# Design review: a nanobody against a bacterial VapC toxin

The binder covers a mostly helical surface of a bacterial VapC family toxin, part of a type II toxin-antitoxin system. Hydrophobic side chains lie there among polar and charged ones, and adjoining loops complete the site.

Target sequence: MMIADTSALMAVLMDEPEGSSLHNAMVRDGTVLVSTGTAVELMIVALGKDDAVYQSAVQLLGKSFIRLTPLDETQMRAAVKAYQRFGKGRHPASLNFGDTFAYALATTRRLPLLFKGDDFVQTDIVPVV

Starting nanobody (VHH): QVQLVESGGGLVQAGDSLTLSCAASGRTYIIKAMGWFRQHPGKEREFVASIRRKSGSTYYADSVKGRFTISRDDVKNMVYLQMNSLKPEDTAVYYCAADLVLLSEGLADDVDYWGQGTQVTVSS

Here is the predicted structure of the unmutated complex.
Amino acid sequence: MMIADTSALMAVLMDEPEGSSLHNAMVRDGTVLVSTGTAVELMIVALGKDDAVYQSAVQLLGKSFIRLTPLDETQMRAAVKAYQRFGKGRHPASLNFGDTFAYALATTRRLPLLFKGDDFVQTDIVPVV
Amino acid sequence: QVQLVESGGGLVQAGDSLTLSCAASGRTYIIKAMGWFRQHPGKEREFVASIRRKSGSTYYADSVKGRFTISRDDVKNMVYLQMNSLKPEDTAVYYCAADLVLLSEGLADDVDYWGQGTQVTVSS
Repeated sequence: MMIADTSALMAVLMDEPEGSSLHNAMVRDGTVLVSTGTAVELMIVALGKDDAVYQSAVQLLGKSFIRLTPLDETQMRAAVKAYQRFGKGRHPASLNFGDTFAYALATTRRLPLLFKGDDFVQTDIVPVV
Repeated sequence: QVQLVESGGGLVQAGDSLTLSCAASGRTYIIKAMGWFRQHPGKEREFVASIRRKSGSTYYADSVKGRFTISRDDVKNMVYLQMNSLKPEDTAVYYCAADLVLLSEGLADDVDYWGQGTQVTVSS
């Protein structure tokens, strides 16, 4: 099991160079948790792209290997603590609002995080790749 | 919304080659991936090959790597499966598939659009 961040999901939707390897990692695992907070961020970003990307995002979140996981109070508290430790303007990791939901789910479930780029590299997150 | 029509199936001998074609029509701009699954008698559909529309990246099931090649013609909204060195084990109904995300092994239940299927029979 793993957690997916918006950065990994967007790489798949936009067919970025990393997108195929990220998608293959998710399918091989077969159970990818996505915070409902991350899902909101993904859908808003996709709305800002075009209709094809938006439709792709809707279908991605409905795939059999995706498990939408409700943001709960425990995760909310973990997200705030993540921002205190690693937040933009507070730490070089510079986590933003959306990053905190993926972080919170990964840390409260003790599962690795699938992400693209450097946002989580300077945190205590265990990466999938 | 999206319609897929396969063609090119038939009866061939082991070692022969065959090309399958799939024509997409309708709301084709939403399709991110096209590809092929196959169904052996009494079994579930299994992944064969796929191609991403934007990047052109191709993916193959291990059982067909080196023998099958997927290609596309974006102008005609066509995808092709070149099947070489056919074996009796390749006998199946071949289905064209299209998806708004990706096509991969283990995702038959997630496929957005299916064709009607075309029979390929490889005699020994």

Numbering runs sequentially along each chain and follows no antibody scheme. Initially, the binder's CDR1 meets target Asp51 and Ala52, and CDR2 meets target Asp15 and Ser20. CDR3 spans target His23, Val27 and the stretch from Gln55 to Phe65. All structures are computed, so every effect on binding is a prediction rather than a measurement.

## 1. Asp99→Trp + Ser104→Asp

In the model, Asp99→Trp + Ser104→Asp seems to diminish affinity greatly relative to the starting design. In CDR3, Asp99 originally forms a salt bridge with target Lys63, and Ser104 rests against target Val27. The variant cannot be placed reliably, so its contacts are unknown. Losing a charge pair and putting an acid beside a hydrophobic residue are both plausible costs.

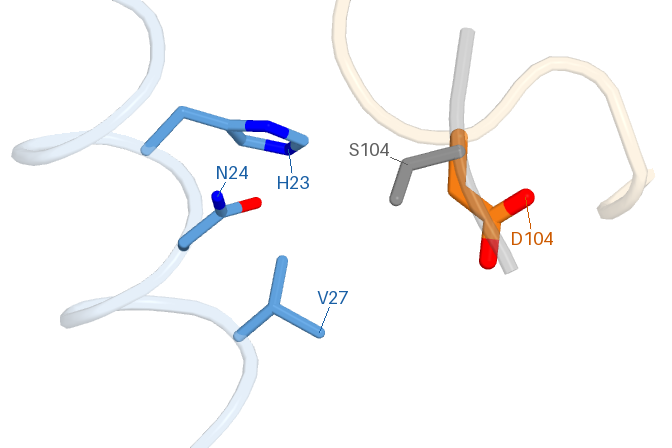
Ser104→Asp is shown with the old side chain in gray, the new one in orange, and target His23, Asn24 and Val27 in blue. These views use one predicted model apiece and draw its polar contacts as dashes; the description keeps to bonds found in a majority of the models.

## 2. Leu102→Arg + Glu105→Gly

For Leu102→Arg + Glu105→Gly, predicted binding improves. In CDR3, Arg102 keeps leucine's contact with target His23, reaches Ser20 and forms a salt bridge with Asp15, although some CDR2 contacts disappear. Binder position 105 only grazes the target before and after. The new charge pair may help, but neither change is tested alone. This variant becomes the current lead.

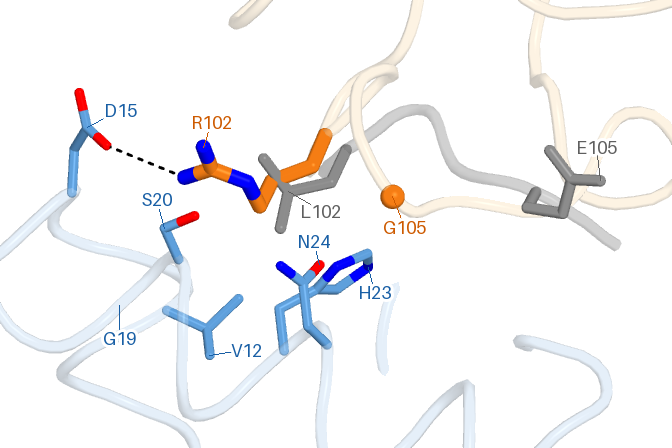
Leu102→Arg + Glu105→Gly is shown near target Asp15, Ser20, His23 and Asn24.

## 3. Arg27→Thr + Leu107→Ile

Arg27→Thr + Leu107→Ile is expected to weaken binding sharply. In CDR1, threonine gives up arginine's salt bridge with target Asp51 and finds no lasting partner. In CDR3, Ile107 touches target Val27 as leucine does, while Arg102 loses its bridge to target Asp15. The lost charge pairs are a likely cost, though isoleucine's branching may also matter.

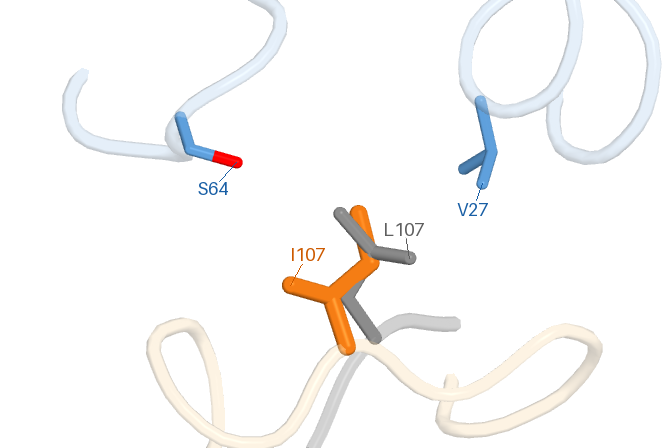
Leu107→Ile is shown beside target Val27 and Ser64.

## 4. Ile30→Val

With Ile30→Val, predicted binding moves downward. This CDR1 side chain loses a methyl group but still lies against target Gln55. Elsewhere, binder Arg102 shifts from target Ser20 toward Gly19 and the Val12 backbone. These contacts do not clearly explain the decline.

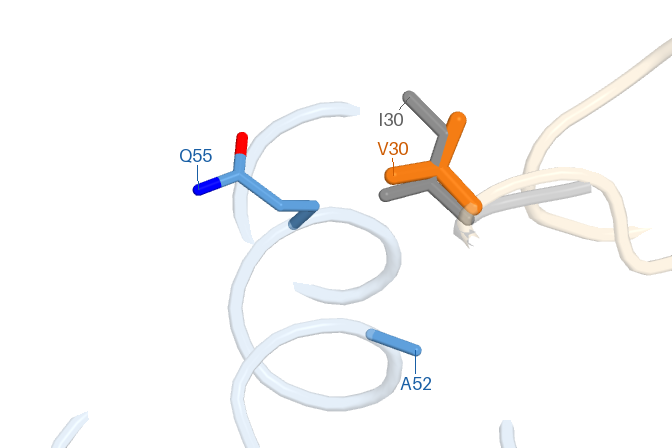
Ile30→Val is shown beside target Ala52 and Gln55.

## 5. Arg102→Ser + Gly105→Pro

Introducing Arg102→Ser + Gly105→Pro into CDR3 decreases computed affinity. Serine retains target His23 but loses the Asp15 salt bridge and the Ser20 contact. Proline settles against target Asn24 and Val27, which glycine only brushes. That added contact may be too little to offset the missing charge or a stiffer loop.

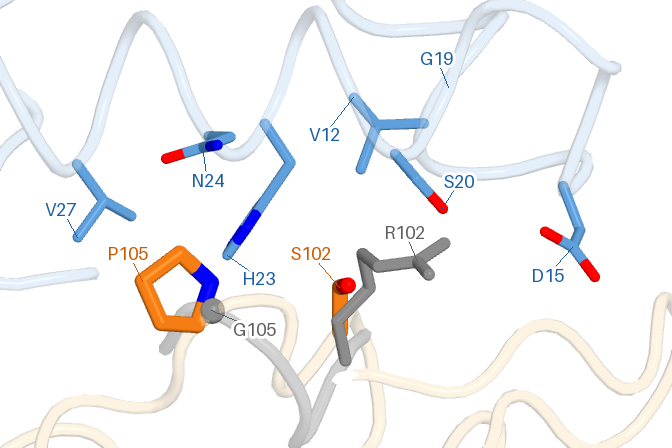
Arg102→Ser + Gly105→Pro is shown near target Asp15, Ser20, His23, Asn24 and Val27.

## 6. Arg27→Thr + Arg52→Tyr

Arg27→Thr + Arg52→Tyr seems to diminish modeled affinity greatly. Binder position 27 again loses target Asp51. In CDR2, Tyr52 leans on target Asp15 but, being neutral, cannot replace arginine's salt bridge. Removing positive charge opposite both acids probably hurts, though each change's share is unknown.

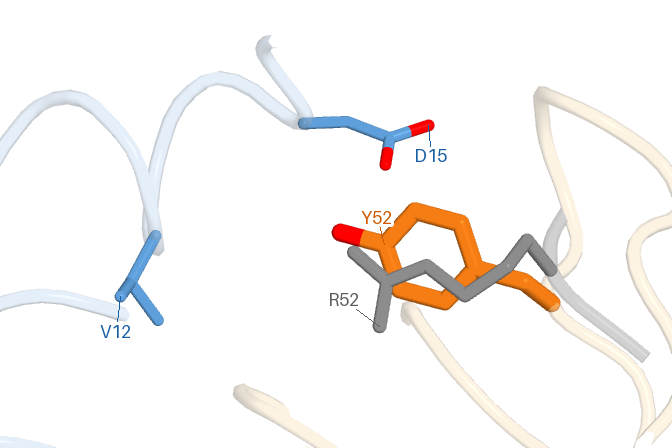
Arg52→Tyr is shown beside target Val12 and Asp15.

## 7. Arg52→Ser + Gly105→Leu

For Arg52→Ser + Gly105→Leu, predicted binding worsens markedly. The short Ser52 loses the bridge to target Asp15 and makes no stable contact, while Leu105 reaches target Asn24 and Arg28. The cost could come from the lost bridge in this setting, from bulk replacing a flexible glycine, or from both.

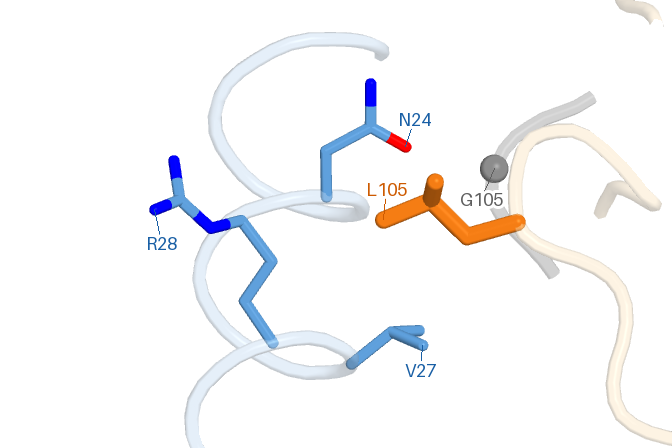
Gly105→Leu is shown beside target Asn24, Val27 and Arg28.

## 8. Ile30→Val + Gly106→Ser

Ile30→Val + Gly106→Ser is expected to improve binding. Val30 keeps the contact with target Gln55, and Ser106 in CDR3, like glycine, only skims target His23. Because Ile30→Val alone is unfavorable on the same lead, the gain points to Ser106. The contacts do not explain it, though serine may restrain the loop. Both changes enter the current lead.

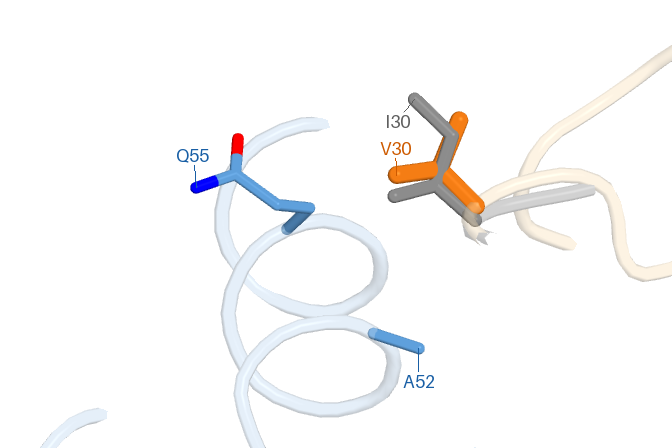
Ile30→Val is shown with target Ala52 and Gln55.

## 9. Ser104→Gln + Asp112→Glu

With Ser104→Gln + Asp112→Glu in CDR3, predicted binding falls steeply. Gln104 turns glancing contacts with target His23 and Asn24 into hydrogen bonds. Glu112 hydrogen-bonds to target Gln59 but loses aspartate's salt bridge with Lys63, suggesting that the acid's length matters. Binder Tyr29, Val30 and Leu107 also lose contacts, so the disturbance extends across the interface.

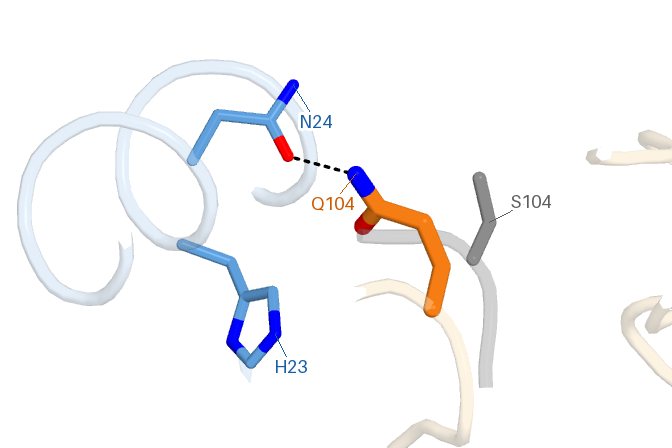
Ser104→Gln is shown beside target His23 and Asn24.

## 10. Arg102→Lys

Introducing Arg102→Lys greatly decreases computed affinity. Lysine stays against target Ser20 and His23 and hydrogen-bonds to Ser20, but the Asp15 salt bridge disappears and the binder shifts on the target. Positive charge alone appears insufficient here, perhaps because lysine lacks arginine's reach and broad hydrogen-bonding head.

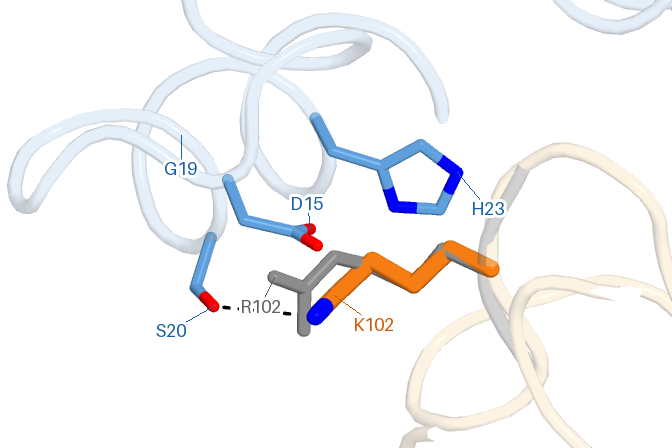
Arg102→Lys is shown with target Asp15, Gly19, Ser20 and His23.

## 11. Val30→Gln + Leu107→Tyr

Val30→Gln + Leu107→Tyr seems to diminish predicted affinity severely. The polar Gln30 loses valine's contact with target Gln55. Tyr107 keeps target Val27, hydrogen-bonds to its backbone and reaches Phe65. Meanwhile, binder Tyr29 loses its hydrogen bond to target Asp51, and binder Leu100 leaves target Gln55. Loosening along that helix may outweigh tyrosine's additions.

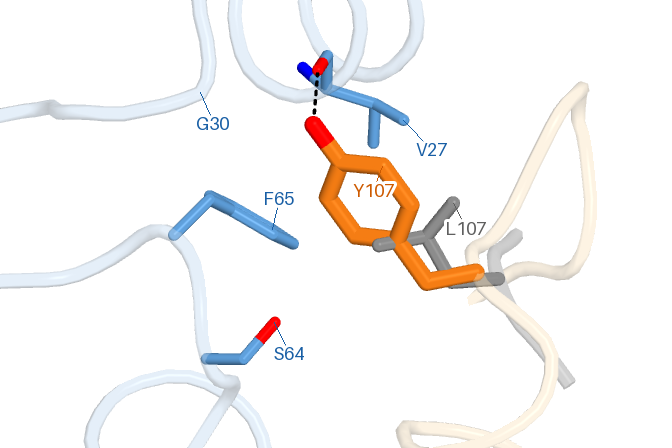
Leu107→Tyr is shown near target Val27, Ser64 and Phe65.

## 12. Arg52→Ser + Arg102→Gly

For Arg52→Ser + Arg102→Gly, predicted binding holds about level. Both salt bridges to target Asp15 vanish, and Gly102 scarcely reaches target His23. However, Ser52 hydrogen-bonds to target Ser20, and binder Lys54 and Ser55 gain backbone hydrogen bonds with Asp15. This alternative CDR2 arrangement may compensate. The current lead stays unchanged.

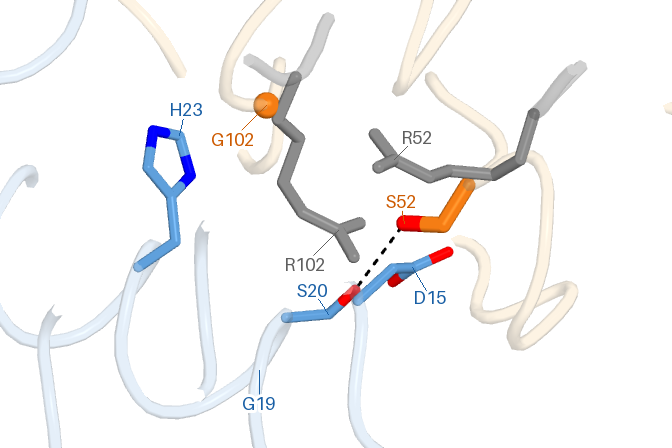
Arg52→Ser + Arg102→Gly is shown with target Asp15, Gly19, Ser20 and His23.

## 13. Arg27→Asn + Leu107→Trp

Arg27→Asn + Leu107→Trp is expected to weaken binding. Asn27 loses the salt bridge to target Asp51, while Trp107 rests on target Val27 without gaining a partner for its extra bulk. The result fits a useful role for binder Arg27, although its replacement always accompanies another change.

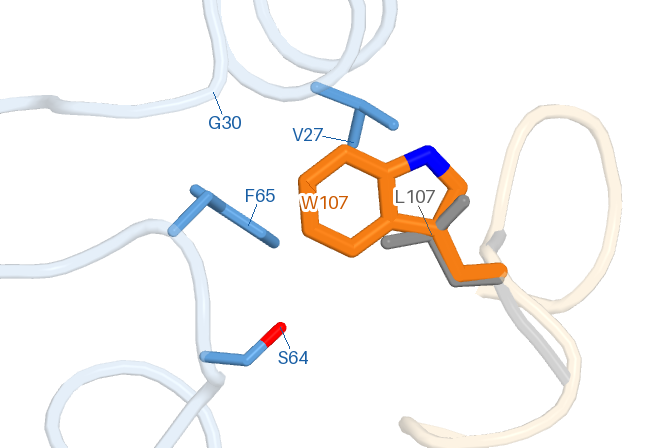
Leu107→Trp is shown near target Val27, Ser64 and Phe65.

## 14. Arg102→Gly

With Arg102→Gly alone, predicted binding declines. Glycine gives up target Asp15 and Ser20 and keeps only a faint contact with His23. Binder Val30 and Leu107 also lose contacts. Comparison with variant 12 suggests that Ser52 suits the binder better than Arg52 once position 102 is glycine.

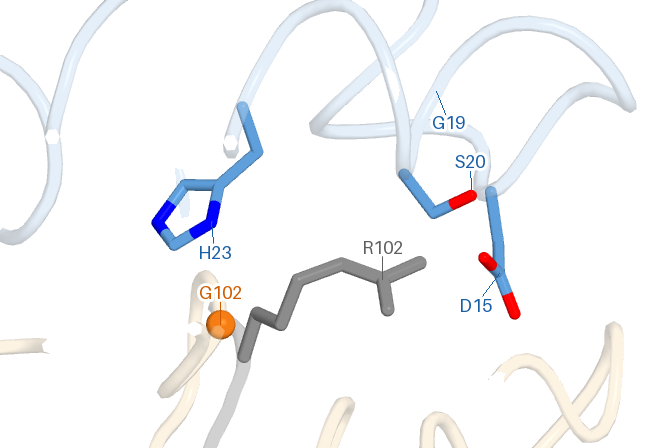
Arg102→Gly is shown with target Asp15, Gly19, Ser20 and His23.

## 15. Arg52→Lys + Ser104→Phe

Introducing Arg52→Lys + Ser104→Phe sharply decreases modeled affinity. Lys52 preserves the salt bridge with target Asp15, and Phe104, like serine, only brushes target His23 and Asn24. The contacts leave the loss unexplained, though a large hydrophobic ring may be poorly suited to this polar spot.

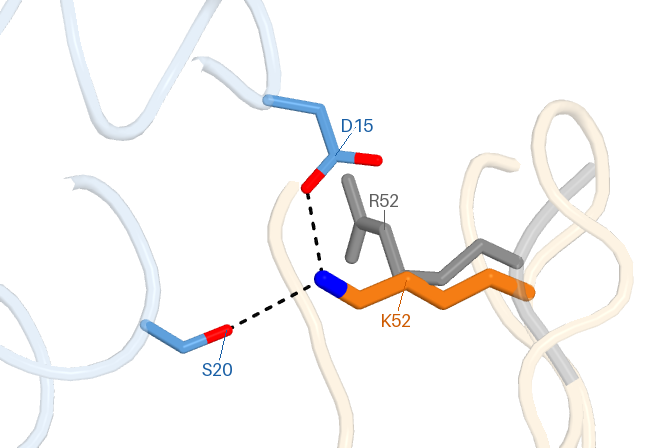
Arg52→Lys is shown beside target Asp15 and Ser20.

## 16. Ser106→Tyr

Ser106→Tyr seems to diminish computed affinity. Where serine hardly meets the target, tyrosine hydrogen-bonds to target His23 and lies against His23, Val27 and Lys63. However, binder Val30, Arg52 and Arg102 lose close contact with target Gln55, Asp15 and Ser20, respectively. The ring may gain its local fit at the expense of the wider interface.

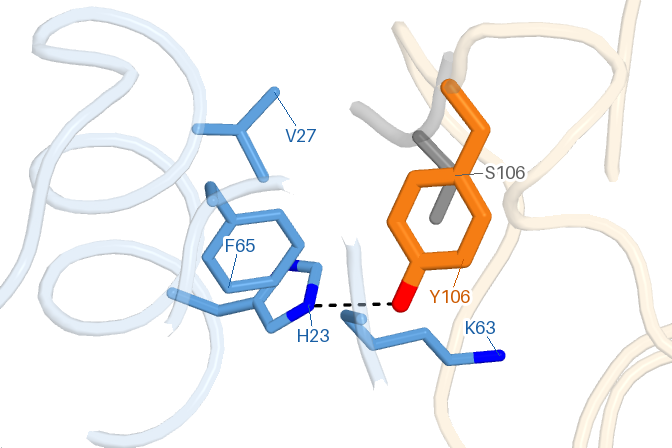
Ser106→Tyr is shown with target His23, Val27, Lys63 and Phe65.

## 17. Ala33→Glu

For Ala33→Glu, predicted binding improves. Neither residue at this CDR1 position makes a lasting target contact, so the effect is presumably indirect. Binder Ser55, Tyr59 and Val101 gain contacts with target Asp15, Ser20 and Leu13, respectively. Binder Arg102 loses its Asp15 bridge and Ser20 contact, and Arg52 lies less closely against Asp15. The new acid may reorient these arginines. The change is carried forward.

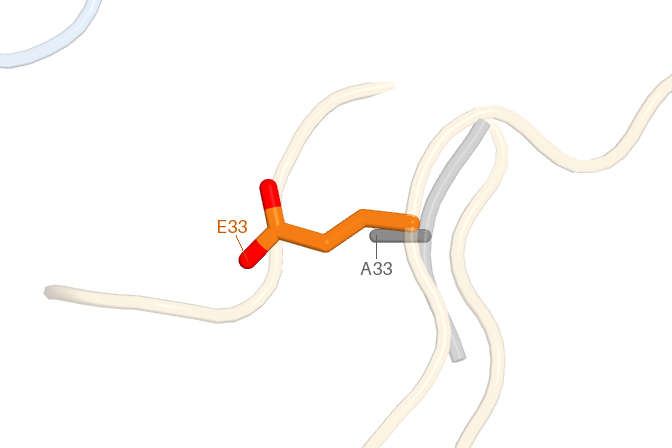
Ala33→Glu is shown with no target residue near enough to draw.

## What this target wants from a binder

The best design overall is variant 17, which carries Ile30→Val + Ala33→Glu + Leu102→Arg + Glu105→Gly + Gly106→Ser. It is predicted to bind far better than the start, and its interface is modeled with confidence.

Final sequence: QVQLVESGGGLVQAGDSLTLSCAASGRTYVIKEMGWFRQHPGKEREFVASIRRKSGSTYYADSVKGRFTISRDDVKNMVYLQMNSLKPEDTAVYYCAADLVRLSGSLADDVDYWGQGTQVTVSS

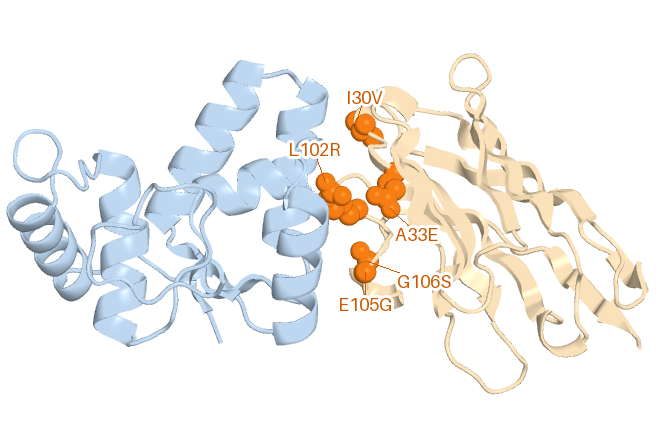
The final complex shows the target in pale blue, the binder in pale orange, and side chains that differ from the start as orange spheres.

The predictions favor a CDR3 that combines aliphatic side chains with short acids. Binder Leu100 and Val101 cover the target helix around Gln59, and Leu107 covers target Val27. Binder Asp99 and Asp112 pair with target Lys63, while Asp110 hydrogen-bonds to target Lys63 and Ser64.

Near target Asp15, the favored combination is arginine at binder positions 52 and 102, with Glu33 helping indirectly. In the final model, Arg52 supplies the salt bridge, while Arg102 hydrogen-bonds to the backbone of target Val12 and Met14 and rests on Gly19 and His23. These positions are best considered together, since Ser52 with Gly102 performs comparably in variant 12.

In CDR1, Tyr29 meets target Asp51 and Ala52, and a small aliphatic residue at position 30 meets target Gln55. Binder Arg27 appears worth keeping, although its bridge to Asp51 is not among the final model's steady contacts.

The predictions favor small residues at binder positions 104 to 106. They argue against lysine or an unaccompanied glycine at 102, and against tyrosine at 106. With less certainty, because the changes come in pairs, they also discourage replacing Leu107 or altering the aspartates that face target Lys63.